# A nanobody against Cyanobacterium aponinum MazF

The starting design was a nanobody of 125 residues, resting its three binding loops on a patch of strands and loops of MazF, the MazE/toxin transcriptional modulator from Cyanobacterium aponinum. All structures and outcomes here were computed, not measured.

Target sequence: MSDFDVFPRQGEIYLCRASKQSGDTKKRPVVVVSLDVRNQYSSTVLVVPFSSFIEGIENNPCRVLVKKGEGGLMVDSVAMADLITNIKKNYLESSVYGVISQSYLTKIQRAISLSMGVFL

Starting nanobody: QVQLQESGGGLVQAGGSLRLSCAASGRTFDIIAMGWFRQAPGKEREFVATINWVAGNTYYTDSVKGRFTISRDNAKNTVYLQMNSLKPDDTAVYYCAAIGRGYGGNVFNLDYYYWGQGTQVTVSS

The predicted pose of the binder on its target:
Amino acid sequence: MSDFDVFPRQGEIYLCRASKQSGDTKKRPVVVVSLDVRNQYSSTVLVVPFSSFIEGIENNPCRVLVKKGEGGLMVDSVAMADLITNIKKNYLESSVYGVISQSYLTKIQRAISLSMGVFL
Amino acid sequence: QVQLQESGGGLVQAGGSLRLSCAASGRTFDIIAMGWFRQAPGKEREFVATINWVAGNTYYTDSVKGRFTISRDNAKNTVYLQMNSLKPDDTAVYYCAAIGRGYGGNVFNLDYYYWGQGTQVTVSS
């Protein structure tokens, strides 16, 4: 496996650690939303975080409900597209957690655009 | 490019136990989740359990919670299903399935890309 093949790909879900490894309770799943050419050559990627807190989601069109099981997420989760962020690739755990479907990726992309005032 | 082989099925009396194994071979570095499904005669294939390969978190269909345990041995590329307190309703062909890195989907339904040939489990009353 060559080094140029080992990079986070759009639609992949990774766990991102917020604290030291002594507890796994603060890991947050994120989905890579940046283009693969950027993902390959940049030291950073753009991600959208998930939360298991789903209350009030219908009141925020920049949040996408992702049904349990999708992308390997074991509970209903919300993709918080308005919280898109730039992170260093080495903040992602080295192995992929899951891959979301194209239909959910499209919904998340629309939600990102909406959060920037672009209506697709 | 991933092959799955189930083993450990057989005939067992109600209340008994079996342990199923599923060995993965080929391009196993692509595996991100593995699951067990079952199909009883005259019924549709149904989800039983899944395990995320990296995180190790698990999920079970309601009818097997507390009786079945899915686990993994990453060094052997093998997933197990420990089936305890077996009931006649557990009689089915059990299938191992896997999702690889290039395939998005729902791990609780039939969206798995790689499938084994199945192993028969028969629970007598």

Numbering runs sequentially along each chain, without an antibody scheme. CDR1 touched the target's Met1 and Gly98, while CDR2 lay over its Lys68, Met74 and Tyr97. CDR3 reached the target's Glu12 and ran along its loop from Lys68 to Gly72.

## CDR3 and the flanking loops

We began by changing the binder's threonine 50 to serine, tyrosine 59 to arginine, arginine 101 to lysine and glycine 104 to lysine. This variant ranked far lower than the start and could not be placed reliably. Arg101 had made a salt bridge to the target's Glu12 and hydrogen bonds to its Tyr14 and Phe7 backbone. Lysine keeps the charge but lacks arginine's broad array of donors, which may have contributed.

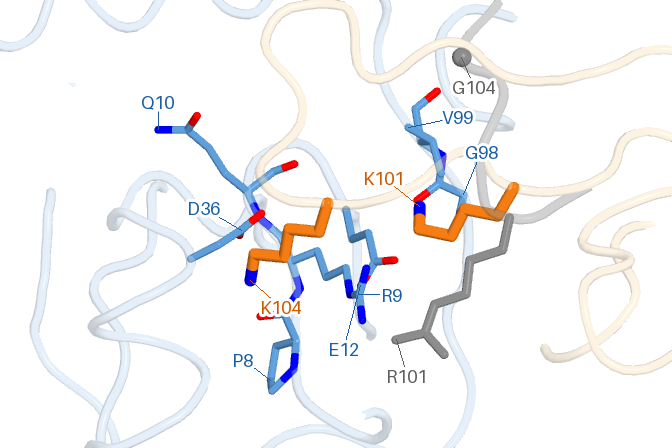
Arginine 101 to lysine and glycine 104 to lysine, overlaid on the earlier pose near target Arg9 and Glu12, with old side chains gray, new ones orange and target residues blue. Only one of the repeated predictions is pictured each time, with dashes for its possible hydrogen bonds; some don't hold up in repeat predictions, and the text doesn't count them.

With isoleucine 32 to glutamate, threonine 58 to valine, tyrosine 59 to tryptophan and asparagine 106 to tyrosine, predicted affinity decreased sharply. No dependable pose emerged. Tyr59 and Asn106 had both hydrogen-bonded to the target's Lys68, and bulkier replacements may have spoiled that geometry.

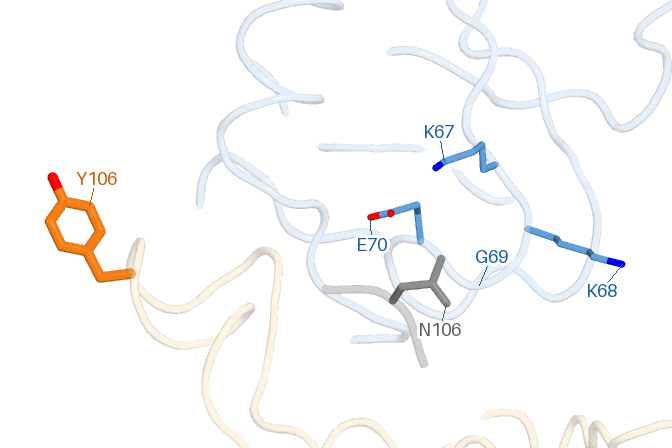
Asparagine 106 to tyrosine, overlaid on the earlier pose beside target Lys68, Gly69 and Glu70.

Alanine 33 to threonine with phenylalanine 108 to leucine underperformed badly in silico, leaving the placement uncertain. Phe108 had rested against the target's Lys68, Gly69 and Met74, while Ala33 had no lasting contact. Those contacts hardly explained so large a loss.

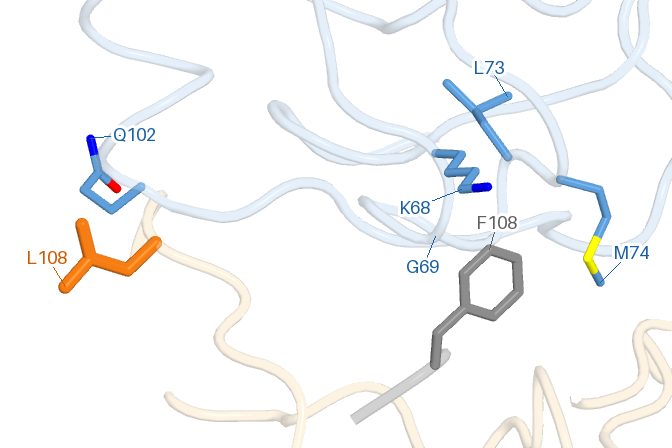
Phenylalanine 108 to leucine, overlaid on the earlier pose near target Lys68, Gly69 and Met74.

Next came threonine 50 to serine, arginine 101 to lysine, glycine 104 to asparagine and asparagine 106 to serine. The variant ranked far lower, with no convincing pose. Serine may have been too short to preserve Asn106's bonds to the target's Lys68 backbone and Glu70, and losing Arg101 was again a suspect.

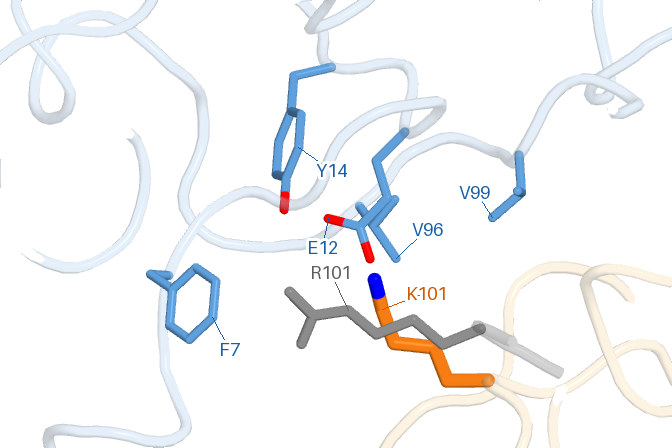
Arginine 101 to lysine, overlaid on the earlier pose among target Phe7, Glu12 and Tyr14.

## CDR2 and the target's Tyr97

Valine 54 to serine with alanine 55 to valine outperformed the start in silico and became the working design. Val54 had leaned on the target's Ser95, which Ser54 only grazed, and Val55 kept the contact with the target's Tyr97. Plausibly valine covered that ring better while serine suited a more exposed spot. The gain came even though the binder's Asn106 lost its hydrogen bond to target Glu70.

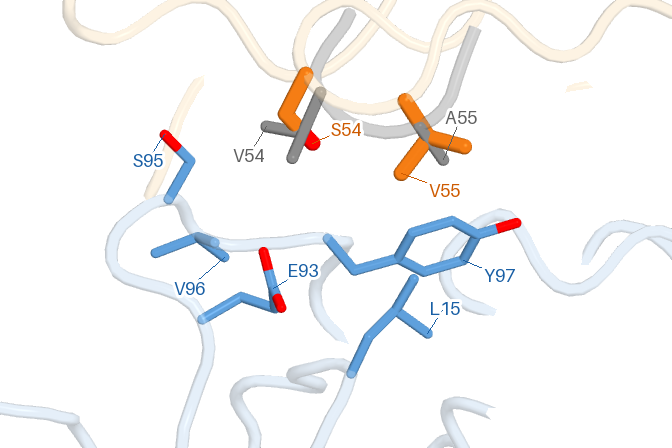
Valine 54 to serine and alanine 55 to valine, beside target Ser95, Val96 and Tyr97.

On that background, phenylalanine 29 to serine, isoleucine 32 to valine, asparagine 57 to glycine and valine 107 to isoleucine greatly decreased predicted affinity. The nanobody relocated, taking residue 107 from the target's Gly69 and Gly72 to its Val30, Pro49 and Thr85. Removing Asn57's hydrogen bond to target Tyr97, or enlarging Val107, may have unsettled the original fit.

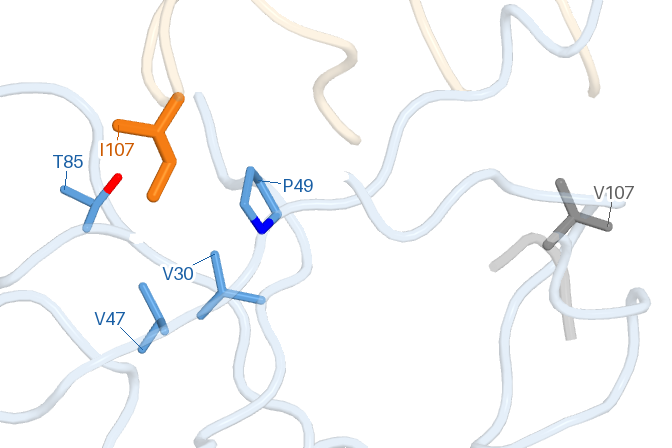
Valine 107 to isoleucine near target Val30, Pro49 and Thr85, with the old binder overlaid on the new pose.

## Around the target's Glu12

A variant carrying arginine 101 to aspartate and glycine 104 to tryptophan ranked far below the working design and had no reliable placement. In the old pose, aspartate would have brought a negative charge toward the target's Glu12. Tryptophan also added great bulk where glycine had just brushed the target's Val99.

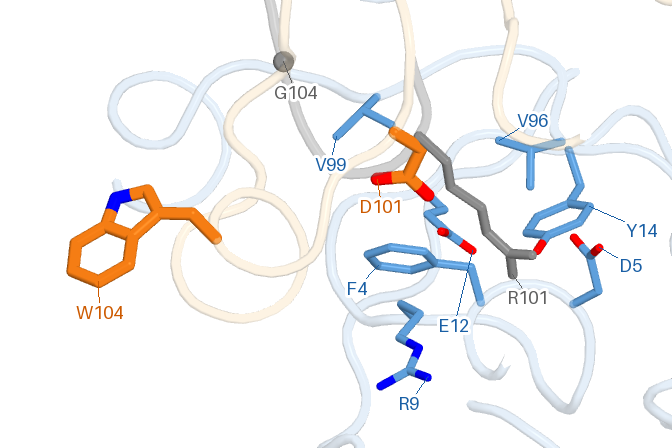
Arginine 101 to aspartate and glycine 104 to tryptophan, overlaid on the earlier pose near target Glu12, Tyr14 and Val99.

Phenylalanine 29 to isoleucine, asparagine 52 to phenylalanine, arginine 101 to histidine and asparagine 106 to glycine together underperformed heavily in silico. The pose was unresolved. Histidine, shorter and mostly neutral, probably made a poor partner for the target's Glu12, and phenylalanine could not reproduce Asn52's hydrogen bond to the target's Tyr97 backbone.

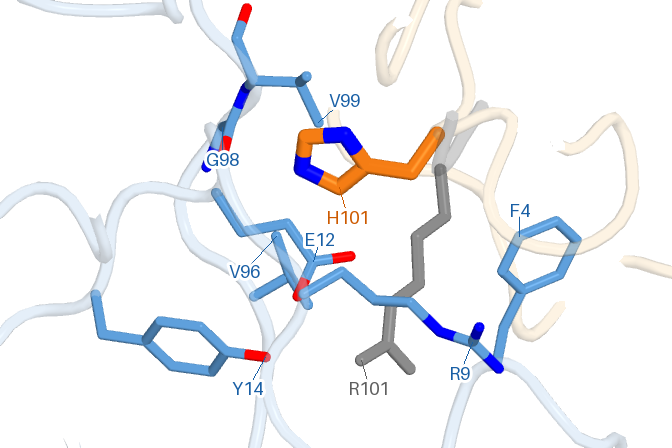
Arginine 101 to histidine, overlaid on the earlier pose near target Arg9, Glu12 and Tyr14.

## Along the target's Lys68 loop

When we changed isoleucine 32 to valine, asparagine 57 to aspartate, tyrosine 103 to asparagine and phenylalanine 108 to leucine, predicted affinity increased, and all four joined the working design. Val32 still met the target's Gly98, Asp57 still hydrogen-bonded to its Tyr97, and Asn103 skimmed its Val99 as tyrosine had. Leu108 stayed against target Lys68 and Gly69, although positions 57 and 108 both let go of target Met74.

Elsewhere, Tyr59 settled against the target's Lys68. Arg101 shifted its packing from the target's Glu12 to its Asp5 and now formed salt bridges with both. Smaller side chains may have let the loops seat better, but no single change could take the credit.

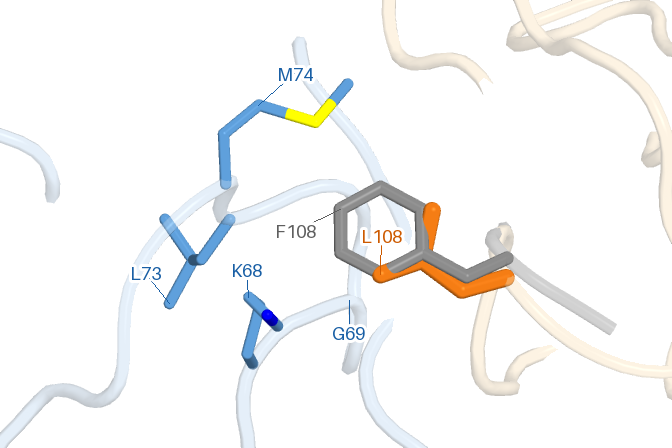
Phenylalanine 108 to leucine, beside target Lys68, Gly69 and Met74.

Arginine 101 to glutamine, asparagine 103 to leucine, glycine 105 to serine and asparagine 106 to glycine ranked far lower. The binder moved, and Gln101 bonded to the target's Ser52. Neutral glutamine could not keep the salt bridges, and a side chain at 105 may have disrupted Gly105's backbone hydrogen bonds with the target's Gly71 and Val99.

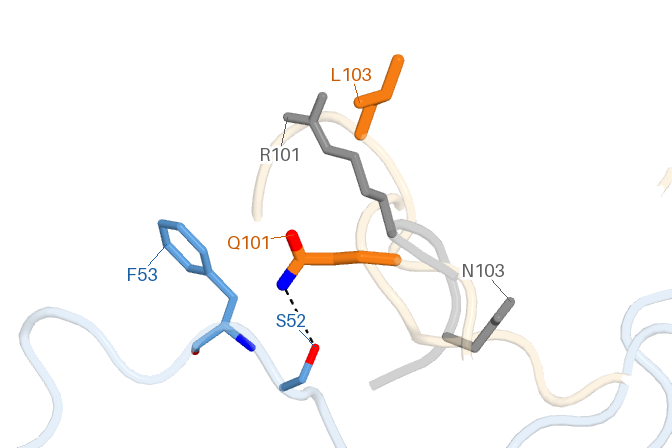
Arginine 101 to glutamine and asparagine 103 to leucine near target Ser52 and Phe53, with the old binder overlaid on the new pose.

After glycine 100 to leucine, arginine 101 to glycine, glycine 105 to methionine and asparagine 106 to aspartate, predicted affinity decreased steeply. In the altered pose, none of these residues held a stable contact. Arginine's network was gone, methionine likely obstructed the close backbone approach, and aspartate may have been repelled by the target's Glu70.

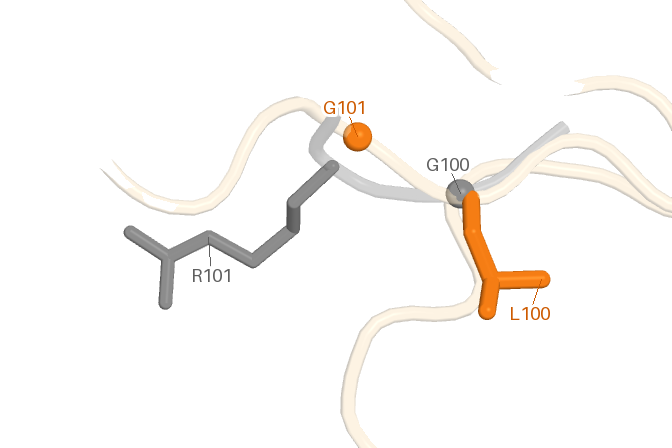
Arginine 101 to glycine and glycine 100 to leucine, with the old binder overlaid on the new pose and no target residue near enough to draw.

## The rim of the interface

Alanine 33 to threonine with asparagine 109 to glycine ranked about level with the working design and was not kept. Neither position engaged the target steadily before or after, though Arg101 stopped packing against target Asp5. Thr33 and Leu108 thus coexisted here, suggesting that their earlier poor showing depended on the surrounding sequence.

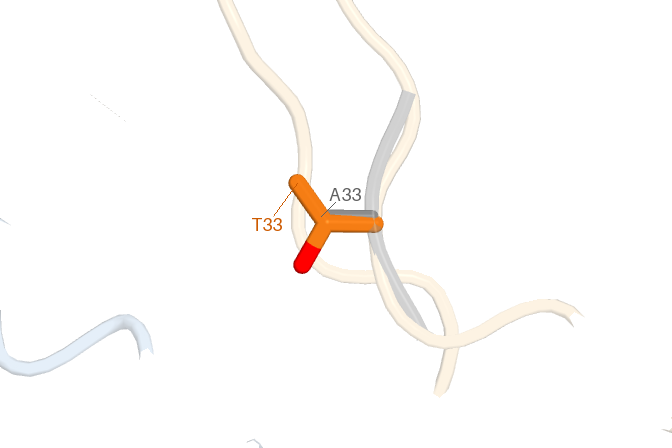
Alanine 33 to threonine, with no target residue near enough to draw.

Changing phenylalanine 29 to serine and aspartate 30 to serine left predicted affinity essentially unchanged, so the working design stood. Phe29 had grazed the target's Asp5, and Asp30 had placed a like charge near it. Relieving that repulsion brought no net benefit, perhaps because Arg101's packing on the same target residue also lapsed.

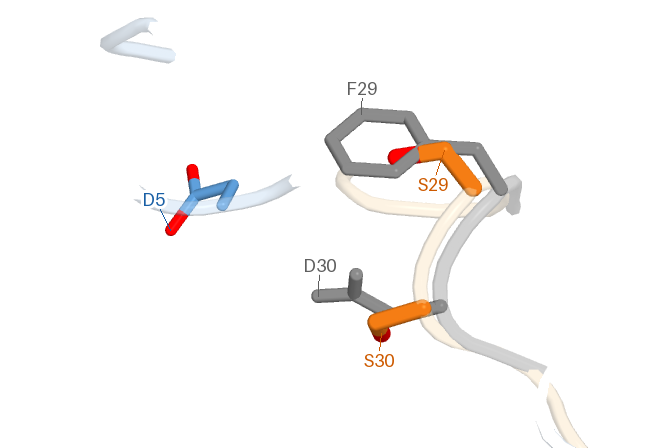
Phenylalanine 29 to serine and aspartate 30 to serine, near target Asp5.

Asparagine 109 to glycine with tyrosine 113 to lysine performed about the same in silico and was not carried forward. Both positions lacked persistent target contacts in either form. Arg101 again lost its packing against the target's Asp5, which therefore seemed dispensable.

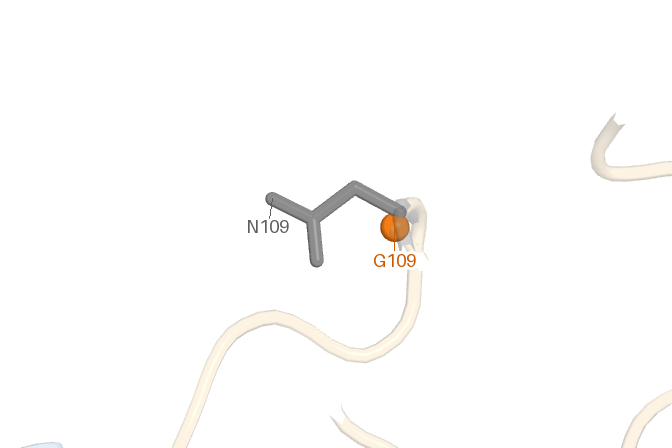
Asparagine 109 to glycine, with no target residue within drawing range.

## Where CDR3 meets the target's backbone

The combination of threonine 50 to tyrosine, aspartate 57 to glutamate, glycine 104 to lysine and valine 107 to arginine ranked far lower and yielded no trustworthy pose. Val107 had nestled against the target's Gly69 and Gly72, bonding backbone to backbone with the former. A long, charged arginine probably fitted poorly there, though every change added bulk.

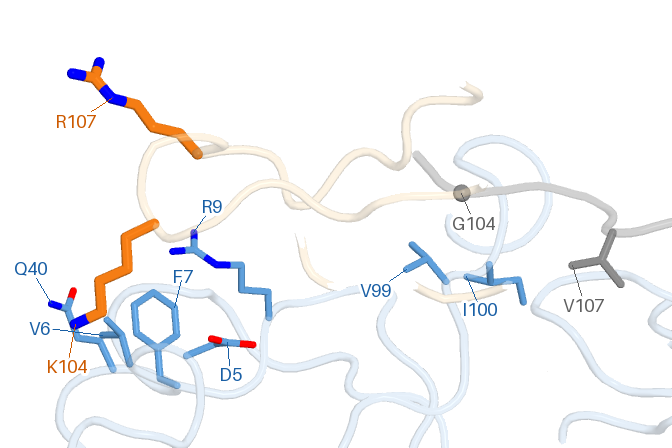
Valine 107 to arginine and glycine 104 to lysine, overlaid on the earlier pose with target Phe7, Arg9 and Val99.

Valine 55 to isoleucine, tyrosine 59 to phenylalanine, glycine 105 to asparagine and valine 107 to arginine underperformed by a wide margin in silico. In a different pose, Phe59 still lay against the target's Lys68 but had no hydroxyl to bond with it. Positions 55, 105 and 107 lost their contacts, consistent with CDR3 needing compact residues along this stretch.

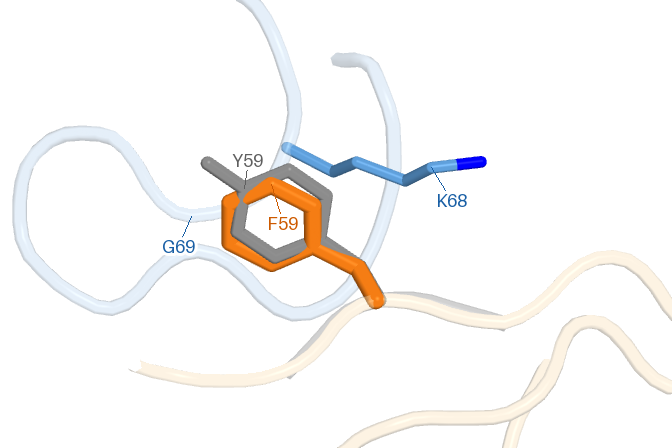
Tyrosine 59 to phenylalanine near target Lys68 and Gly69, with the old binder overlaid on the new pose.

With asparagine 52 to methionine, tyrosine 59 to glutamate, arginine 101 to tryptophan and asparagine 106 to histidine, predicted affinity decreased drastically, and no clear placement survived. The original residues had supplied hydrogen bonds to the target's Tyr97, Lys68, Phe7 and Tyr14, so the variant probably disturbed polar contacts across the whole site.

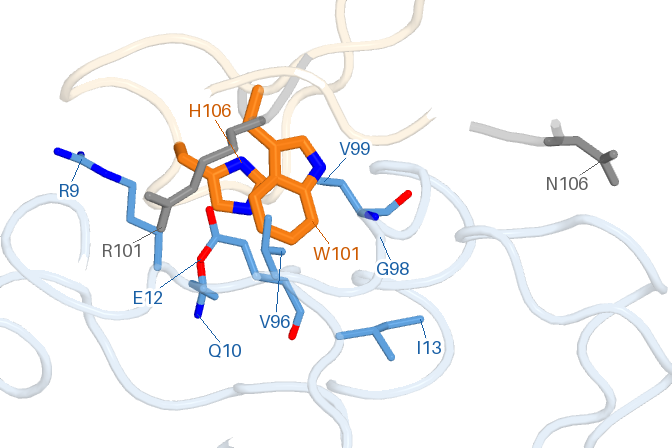
Arginine 101 to tryptophan and asparagine 106 to histidine, overlaid on the earlier pose with target Arg9, Glu12 and Val96.

## The whole interface

The best design combined valine 54 to serine and alanine 55 to valine with isoleucine 32 to valine, asparagine 57 to aspartate, tyrosine 103 to asparagine and phenylalanine 108 to leucine. It ranked far higher than the start, with a confidently predicted interface.

Its sequence: QVQLQESGGGLVQAGGSLRLSCAASGRTFDIVAMGWFRQAPGKEREFVATINWSVGDTYYTDSVKGRFTISRDNAKNTVYLQMNSLKPDDTAVYYCAAIGRGNGGNVLNLDYYYWGQGTQVTVSS

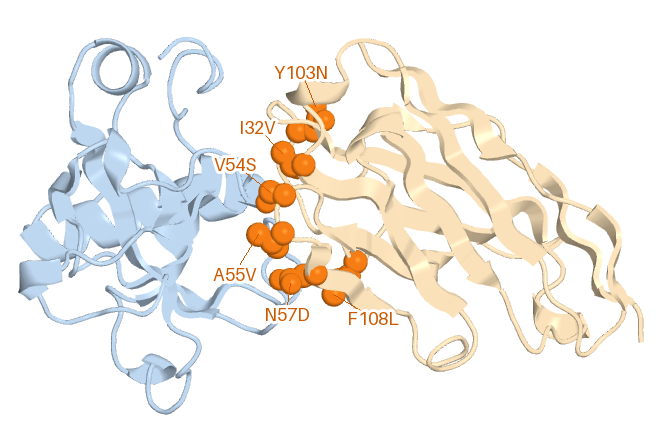
The whole final complex, with the target pale blue, the binder pale orange and side chains that differ from the start as orange spheres.

The predictions favored a binder with arginine at 101, pairing with the target's Asp5 and Glu12 and hydrogen-bonding to its Phe7 and Tyr14. Along the target's Lys68 loop, they favored glycine at 105, asparagine at 106 and a compact valine at 107, supported by Tyr59 and Leu108. Around the target's Tyr97, the favored arrangement had hydrogen-bonding side chains at 52 and 57 and a small hydrophobic one at 55, with Val32 against target Gly98.

Binder positions 29, 30, 109 and 113 tolerated substitution in the best design. The changes to avoid were replacing Arg101, Tyr59 or Asn106 and adding bulk at 52, 104, 105 or 107. Each came alongside other changes, so its individual cost remained an inference, but every variant containing one ranked far lower.